# Mutating a nanobody against a halobacterial DUF3006 protein

Our target is a DUF3006 domain-containing protein from Halobacteria, possibly just one domain of it: MDGTYTGVIDRIEDGGIAVILLEENEQVIEQVDVPADRLPEPAQTDGGVLSVTFEEGEITSIEYRPDATRDRRESAQAKLDRLSEKLSDREE

And here is our starting binder, a nanobody: QVQLQESGGGLVQPGGSLRLSCIASGRNFRVVVAGWFRQVPGKERTFVSGIIWSSGTTYYVNSVKGRFTISRDRAKNTVYLQMNSLKPEDTAVYYCAAAIYGSPYLYWGQGTQVTVSS

Structure prediction before any mutation:
């Protein structure tokens, strides 16, 4: 595995392991587990979006993407709002 | 590729409690939003509660606020609905639903019956 992938922090487990879901072409392609202390401090939050760079199967850099994190959270909120709005359009 | 399975329905007296579970299974998927809907025979399926997977932000219809609590366990890909102070009007088939990253579809479970009767 070589290159830079989008990663999303699914959760941080007991023992300080972050579970990161790697994405490509709008699909989850792999899960990687990384010690949480390898993450940039602002990224140590659930749903944080990362750029993860691999060289010869090893992670060489992890960068936090605050704008992408905000955009993903807003997109998820919009999806929830549409579900509840569709039901509200029919009156309680 | 993602399948949802509800459990935890049953018969309960008014004022009682039930806890519904919904397990999402599949390969390499990420839940974005999950929720619960309910359907009474002869009527359309209606939204009950939803949760944003990453943040845990929740939404409830007014009729269940204060009585129902949605939650999730990300390690188990499971969403829950704790139902307290149940009333006969809560009787319905309860369906869980999920929106998955990268899919335009909303995925549904098969439903679990909740009956509130004295």
């Amino acid at each position: 595995m070589d290159g830079t992938y989008t990663g999303v922090i699914d959760r941080i487990e007991d023992g300080g392991i972050a579970v990161i879901l790697l994405e490509e072409n709008e699909q989850v392609i792999e899960q990687v587990d990384v010690p949480a202390d390898r993450l940039p401090e602002p990224a140590q939050t659930d749903g944080g979006v990362l750029s993860v760079t691999f060289e010869e199967g090893e992670i060489t850099s992890i960068e936090y993407r605050p704008d992408a994190t905000r955009d993903r959270r807003e997109s998820a909120q919009a999806k929830l709002d549409r579900l509840s709005e569709k039901l509200s359009d029919r009156e309680e | 590729q993602v399948q949802l399975q509800e459990s935890g329905g049953g018969l309960v007296q008014p004022g009682g409690s039930l806890r519904l579970s919904c397990i999402a299974s599949g390969r390499n998927f990420r839940v974005v939003v999950a929720g619960w809907f309910r359907q009474v025979p002869g009527k359309e399926r209606t939204f009950v509660s939803g949760i944003i997977w990453s943040s845990g932000t929740t939404y409830y219809v007014n009729s269940v606020k204060g009585r129902f609590t949605i939650s999730r366990d990300r390690a188990k890909n499971t969403v829950y609905l704790q139902m307290n102070s149940l009333k006969p009007e809560d009787t319905a088939v309860y369906y869980c639903a999920a929106a998955i990253y990268g899919s335009p579809y909303l995925y549904w479970g098969q439903g679990t019956q909740v009956t509130v009767s004295s």

Let's look at the site, numbering each chain sequentially, without an antibody scheme. Along a helical stretch of the target, Ala76, Leu80, Leu83 and Leu87 meet a hydrophobic face of the binder that includes Val32, Val33, Phe37, Phe47, Ile52 and Tyr59. Over on the target's strands and loops, the binder's Arg30 pairs with Glu23, its Arg74 pairs with Asp46, and its Tyr101 lies among Glu23, Glu26, Gln27 and Arg72.

Every structure and binding change here comes from a computer model, and none is measured. Each round mutates the best design so far, which we'll call the reference.

## Round 1: V33L

What happens to predicted binding with V33L is that it goes down. In CDR1, Val33 rests against the target's Ala76 and Leu80. Leucine keeps Leu80 but trades Ala76 for Lys79, and the binder's Phe47 loses the target's Leu87. The longer side chain may disturb how the binder sits along the helix. We keep valine.

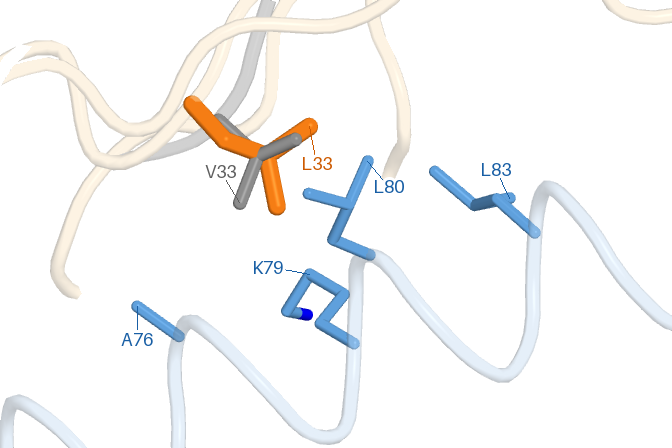
V33L beside the target's Ala76, Lys79, Leu80 and Leu83, with the old side chain gray, the new one orange and target residues blue. These views use one predicted model apiece and draw its polar contacts as dashes; some don't hold up in repeat predictions, and the text doesn't count them.

## Round 2: F29W, V32Y and L106I

Together, F29W, V32Y and L106I appear highly detrimental to predicted binding. The model can no longer place the binder reliably, so we have only the old contacts. In CDR1, Phe29 grazes the target's Leu21 and Val28, and Val32 touches Ala76. In CDR3, Leu106 brushes the target's Leu83. The larger aromatics could crowd CDR1, but we can't single out a cause. The reference stands.

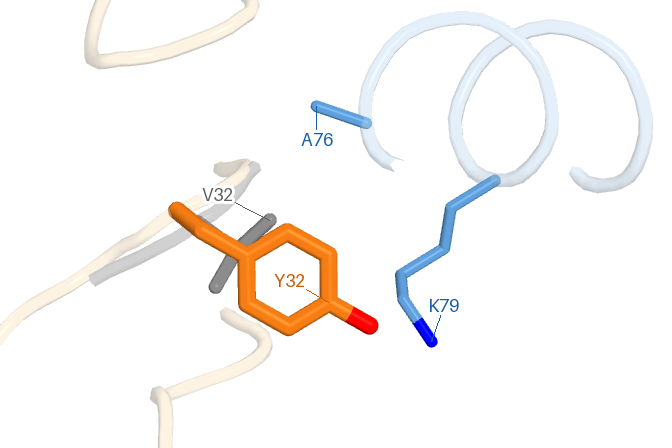
V32Y laid onto the earlier pose, near the target's Ala76 and Lys79.

## Round 3: N28I, W53R and Y101R

Once N28I, W53R and Y101R are introduced, the modelled interaction weakens sharply, and no dependable complex emerges. Asn28 in CDR1 normally hydrogen-bonds to the backbone of the target's Ile29, Tyr101 in CDR3 bonds to Glu23, and Trp53 in CDR2 skims Asp10. Isoleucine has no polar group to offer, and the arginines add positive charge. Any of these could matter, and we keep none.

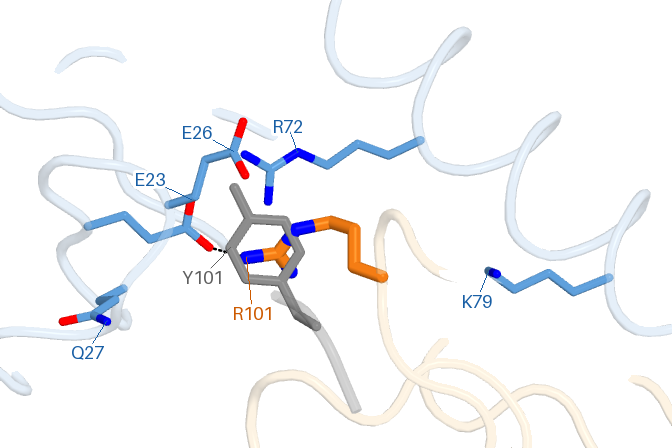
Y101R among the target's Glu23, Glu26, Gln27, Arg72 and Lys79.

## Round 4: W53Y, G102R and L106T

With W53Y, G102R and L106T, predicted binding goes far down. The original residues only brush the target, at Asp10, Glu26 and Leu83 respectively, and the mutant has no trustworthy placement, so contacts don't explain this. Replacing glycine might restrict the shape of CDR3, but that's a guess. We stay with the reference.

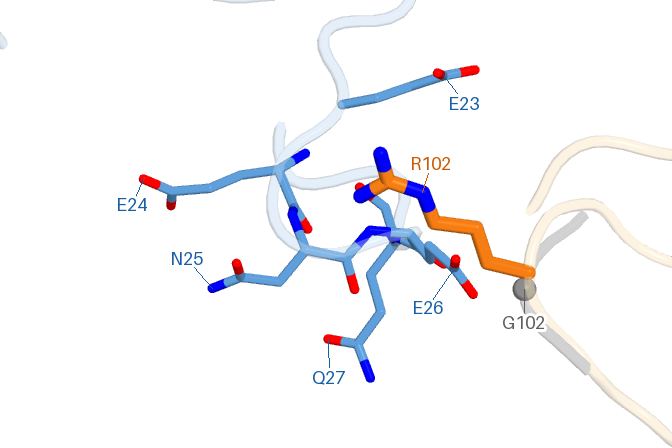
G102R laid onto the earlier pose, beside the target's stretch from Glu23 to Gln27.

## Round 5: Y101K

Y101K appears severely detrimental to modelled binding, leaving the binder without a convincing position. You might expect lysine to suit the target's Glu23 and Glu26. But Tyr101 also leans on the target's Arg72, and the binder's own Arg30 already pairs with Glu23. Perhaps there is too much positive charge here to accept more, which would also fit the arginine in round 3. Lysine is dropped.

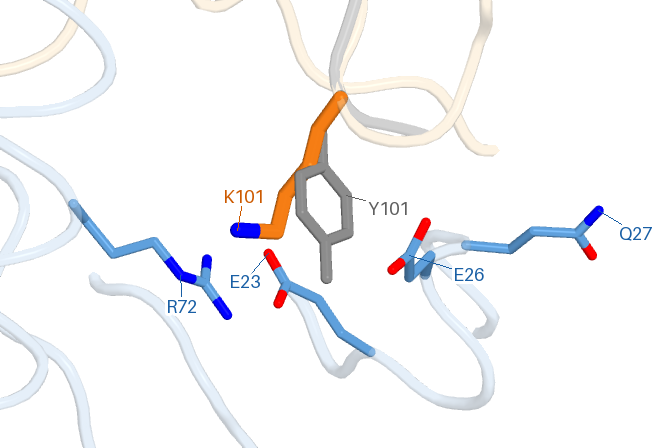
Y101K laid onto the earlier pose, among the target's Glu23, Glu26, Gln27 and Arg72.

## Round 6: R30S, W53F and T57S

Once R30S, W53F and T57S are in, the predicted interaction weakens greatly, and the arrangement becomes uncertain. Trp53 and Thr57 in CDR2 have little or no hold on the target. Arg30 in CDR1, though, lies against the target's Val8 and Leu21 and forms a salt bridge with Glu23. Its loss is the natural suspect, although this round can't isolate it. Nothing carries forward.

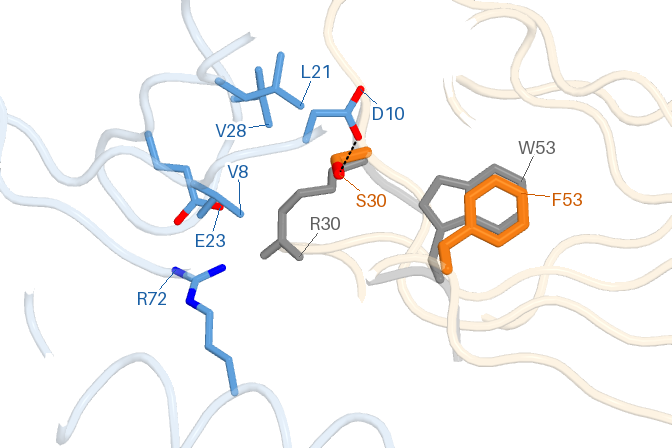
R30S and W53F with the target's Val8, Asp10, Leu21, Glu23, Val28 and Arg72.

## Round 7: F29A, V33P and Y101F

What happens to computed binding with F29A, V33P and Y101F is that it plummets, with no reliable complex to inspect. Alanine removes a ring from CDR1, proline constrains the backbone opposite the target's Ala76 and Leu80, and phenylalanine lacks the hydroxyl for bonding to the target's Glu23. We can't divide the blame, and the reference stays.

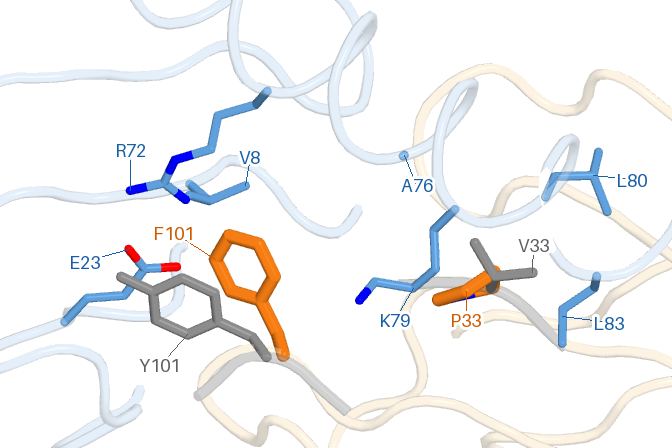
Y101F and V33P laid onto the earlier pose, with target residues including Glu23, Arg72, Ala76 and Leu80.

## Round 8: G50V

G50V appears strongly detrimental to predicted binding, and the model can't settle on a complex. Gly50 in CDR2 only just reaches the target's Leu80. Adding a hydrophobic group beside a leucine sounds attractive, but glycine may be what leaves room for the helix to lie close. We keep it.

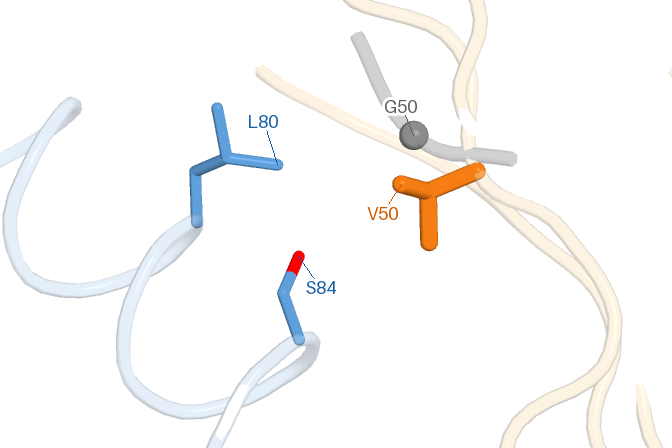
G50V near the target's Leu80 and Ser84.

## Round 9: T57N

Once T57N is introduced, the modelled interaction persists essentially unaltered. Thr57 has no lasting contact with the target, and asparagine merely grazes Gln77. Exchanging small, neutral polar residues at this edge seems to matter little, so the reference stays.

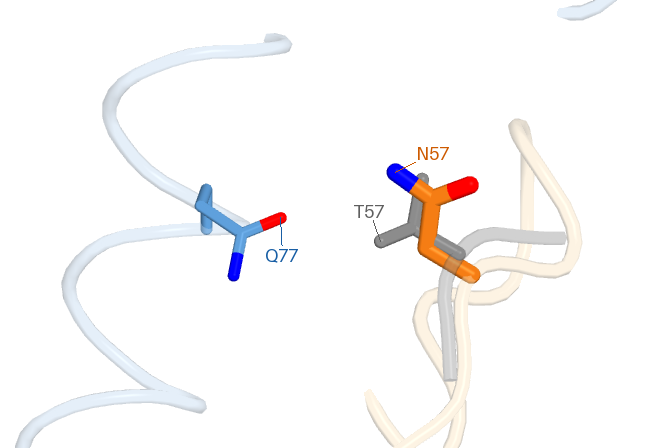
T57N beside the target's Gln77.

## Round 10: G102F

With G102F, predicted binding goes down. Where glycine just brushes the target's Glu26, phenylalanine lies against Glu23, Glu26 and Gln27, and the binder's Val32 picks up Lys79. But Tyr101 loses its hydrogen bond to the target's Glu23, Val33 loses Leu80, and Phe47 loses Leu87. A ring on this polar patch apparently costs more elsewhere than it gains. Glycine stays.

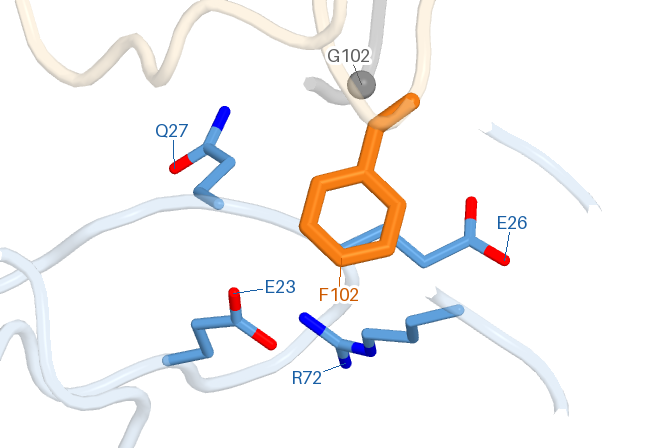
G102F with the target's Glu23, Glu26, Gln27 and Arg72.

## Round 11: Y101Q

Y101Q appears beneficial to predicted binding. Glutamine gives up tyrosine's hydrogen bond to the target's Glu23 and only lightly touches Glu23, Glu26 and Arg72. Now look at the rest of the binder: the backbone of Gly102 bonds to the target's Gln27, and Asn28 settles against Ile29. A slimmer polar residue may let the loops fit better, without the charge that lysine brings. This becomes our reference.

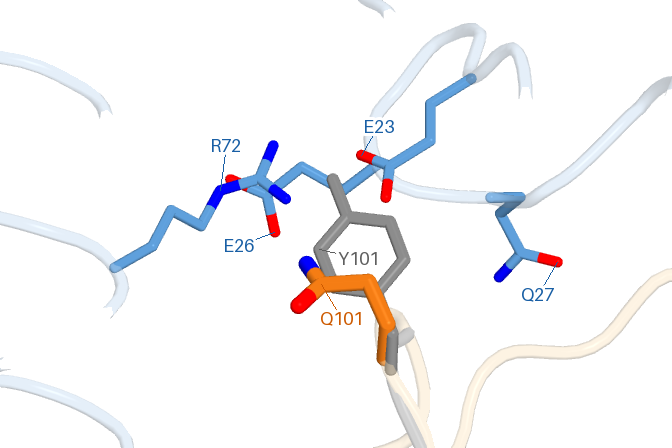
Y101Q among the target's Glu23, Glu26, Gln27 and Arg72.

## Round 12: R30S

Once R30S is introduced by itself, the predicted interaction weakens. Serine only skims the target's Leu21 and Val28. Gone are the salt bridge to Glu23, the contact with Val8, and the bond from the binder's Gly102 to Gln27. Arginine's long stem and charged tip seem worth having, even with the target's like-charged Arg72 nearby. We keep Arg30.

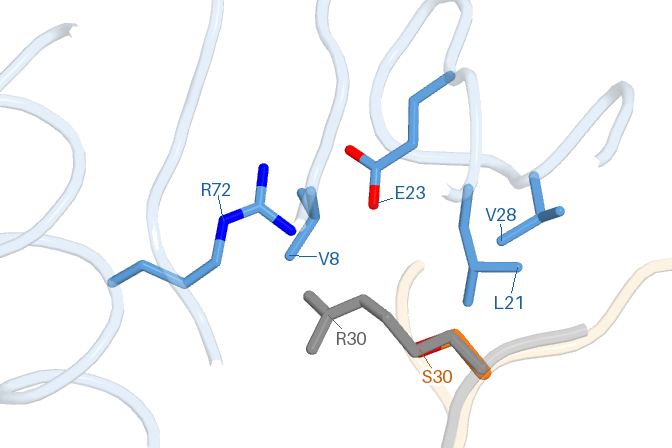
R30S with the target's Val8, Leu21, Glu23, Val28 and Arg72.

## Round 13: V33S

What happens to modelled binding with V33S is that it drops steeply. Serine still reaches the target's Leu80, but both it and the binder's Val32 lose Ala76. The binder shifts, and its Gln101 comes against the target's Arg72. Taken with the leucine in round 1, this suggests that position 33 needs both hydrophobic character and a compact shape. Valine stays.

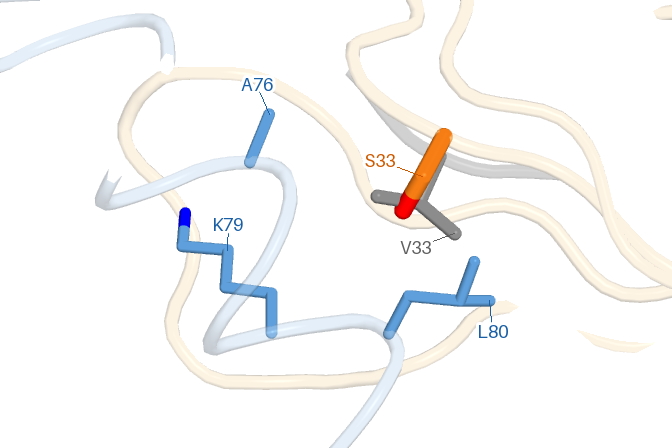
V33S facing the target's Ala76, Lys79 and Leu80.

## Round 14: I52H

I52H appears very detrimental to predicted binding. In CDR2, Ile52 covers the target's Ala76, Gln77 and Leu80. Histidine keeps the latter two and hydrogen-bonds to Gln77, while the binder's Gln101 gains Arg72. But Ala76 is lost, and the new bond probably can't repay that hydrophobic fit. We keep isoleucine.

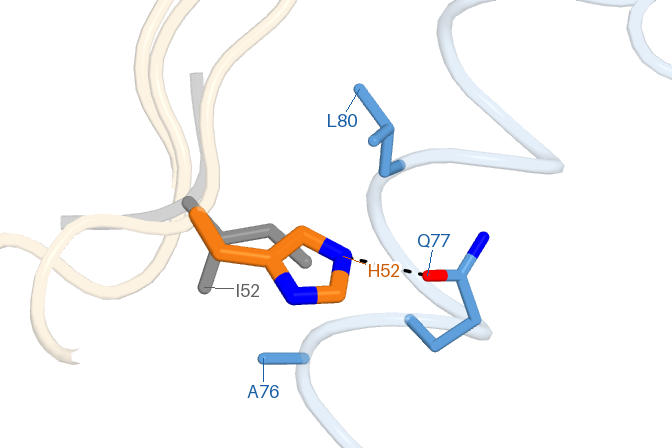
I52H against the target's Ala76, Gln77 and Leu80.

## Round 15: I52K

Once I52K is introduced, the computed interaction weakens substantially. Lysine makes the same trade as histidine, bonding to the target's Gln77 and holding Leu80 while letting go of Ala76. When such different polar residues give the same result, we can infer a preference for a hydrophobic side chain. Ile52 remains.

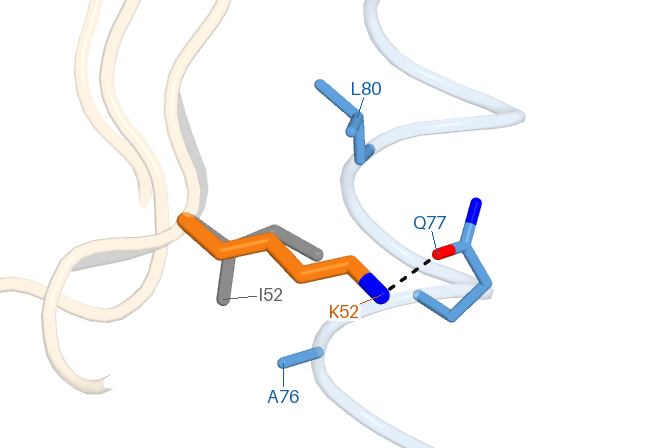
I52K against the target's Ala76, Gln77 and Leu80.

## Round 16: W53N

With W53N, predicted binding more or less stays put. Asparagine brushes the target's Asp10 just as tryptophan does, and the binder's Val32 adds a contact with Lys79. The big ring seems to contribute little, which hints that the trouble in rounds 3, 4 and 6 lies with other mutations. The reference is unchanged.

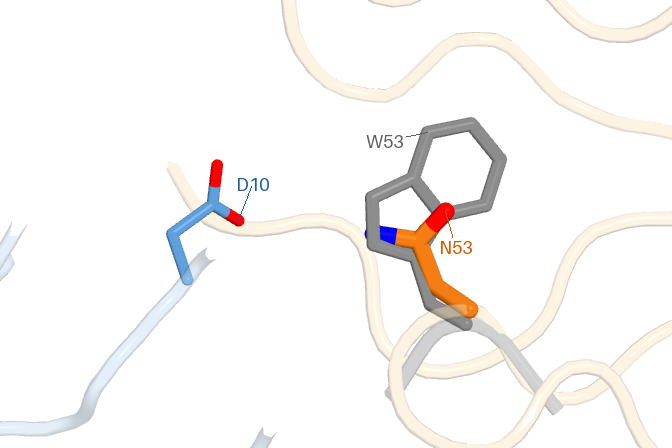
W53N near the target's Asp10.

## Round 17: F29L, V33I and A99L

F29L, V33I and A99L together appear markedly detrimental to predicted binding. Leu29 still skims the target's Leu21 but loses Val28. Ile33 adds Lys79 to Ala76 and Leu80, and Leu99 in CDR3 presses on Lys79, which alanine only grazes. The binder's Gln101 even bonds to the backbone of the target's Glu26. These mostly added contacts don't explain the drop, though crowding is possible. We keep none of the three.

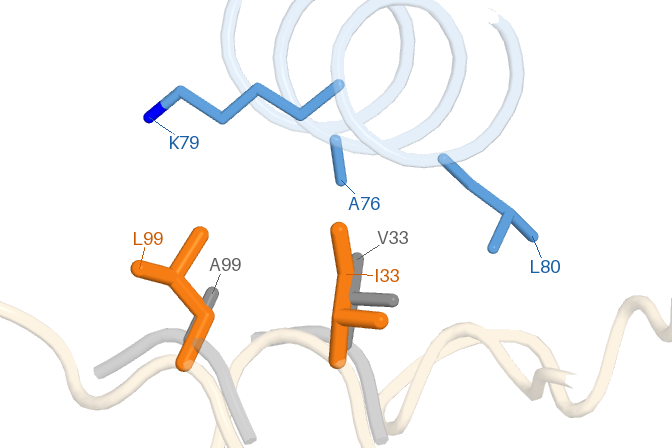
V33I and A99L with the target's Ala76, Lys79 and Leu80.

## Round 18: S55F, T57D and Y59I

Once S55F, T57D and Y59I are introduced, the predicted interaction strengthens. All three lie in CDR2, where Ser55 and Thr57 have no firm hold on the target. Phe55 now rests on the target's Gly47, Thr69 and Arg73, and Asp57 forms a salt bridge with that same arginine. Ile59 keeps tyrosine's contact with the target's Leu80 but gives up Ser84. Elsewhere, Gln101 bonds to the backbone of the target's Glu26, and Asn28 eases off Ile29.

Meeting an arginine with both a ring and a negative charge makes chemical sense, but no mutation here is tested alone, so the credit is shared. All three enter the reference.

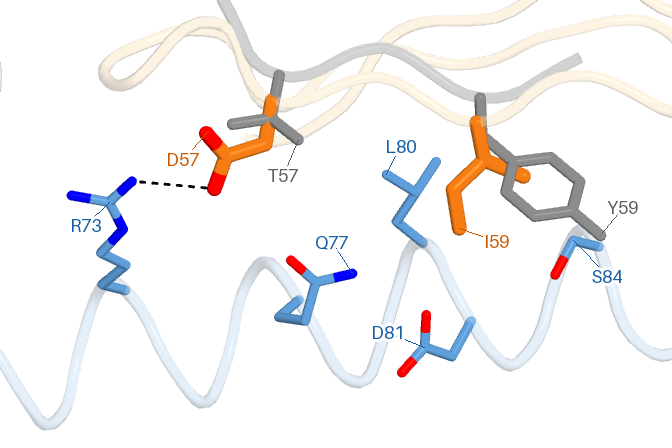
Y59I and T57D with the target's Arg73, Gln77, Leu80, Asp81 and Ser84.

## Round 19: N28H

With N28H, modelled binding stays about where it is. Histidine keeps the contact with the target's Val28 and lies against Ile29, in place of asparagine's hydrogen bond to that residue's backbone. The exchange looks roughly even, and we keep Asn28.

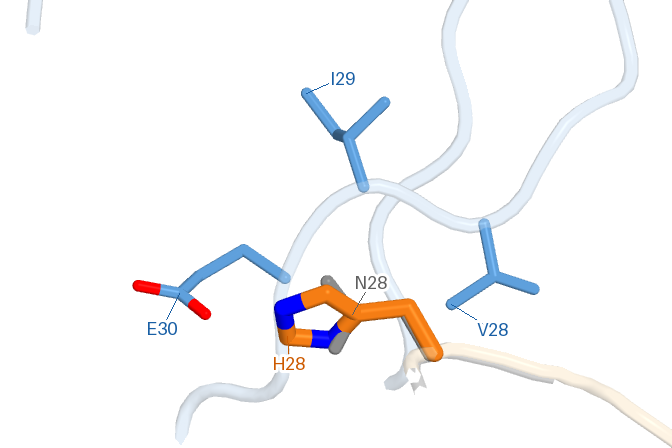
N28H beside the target's Val28, Ile29 and Glu30.

## Where we end up

The best design comes from round 18 and carries S55F, T57D, Y59I and Y101Q. It is predicted to bind far better than the start, and the model is confident in its interface.

Here is its sequence: QVQLQESGGGLVQPGGSLRLSCIASGRNFRVVVAGWFRQVPGKERTFVSGIIWSFGDTIYVNSVKGRFTISRDRAKNTVYLQMNSLKPEDTAVYYCAAAIQGSPYLYWGQGTQVTVSS

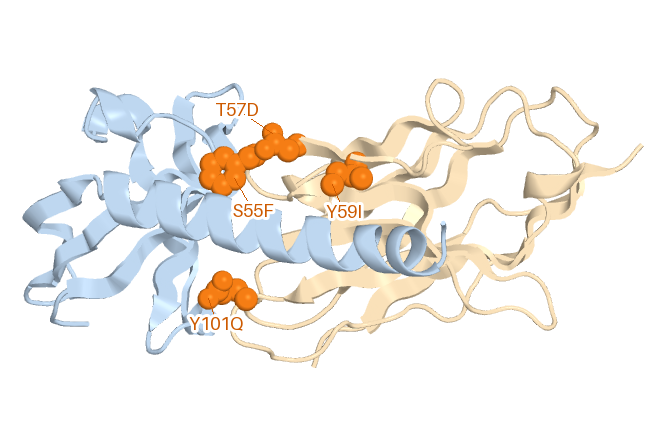
The whole final complex, with the target pale blue, the binder pale orange and the side chains that differ from the start as orange spheres.

So what does this target want? Along its helix, around Ala76 and Leu80, the predictions favor a close hydrophobic fit: valine at binder position 33, isoleucine at 52 and glycine at 50. The binder's Phe37 and Phe47 extend that face to the target's Leu83 and Leu87, and its Arg74 holds Asp46, though these three are never varied.

Around the target's Glu23, the predictions favor arginine at binder position 30, a neutral glutamine at 101 and glycine at 102. In CDR2, they favor Phe55, Asp57 and Ile59 as a set, with the first two engaging the target's Arg73. Binder positions 28 and 53 seem to allow some freedom.

The predictions argue against polar residues at binder positions 33 and 52, leucine at 33, added bulk at 50 or 102, a positive charge at 101, and shortening Arg30. And don't judge a mutation only by the contacts it adds, because here those gains often come with a weaker predicted interface.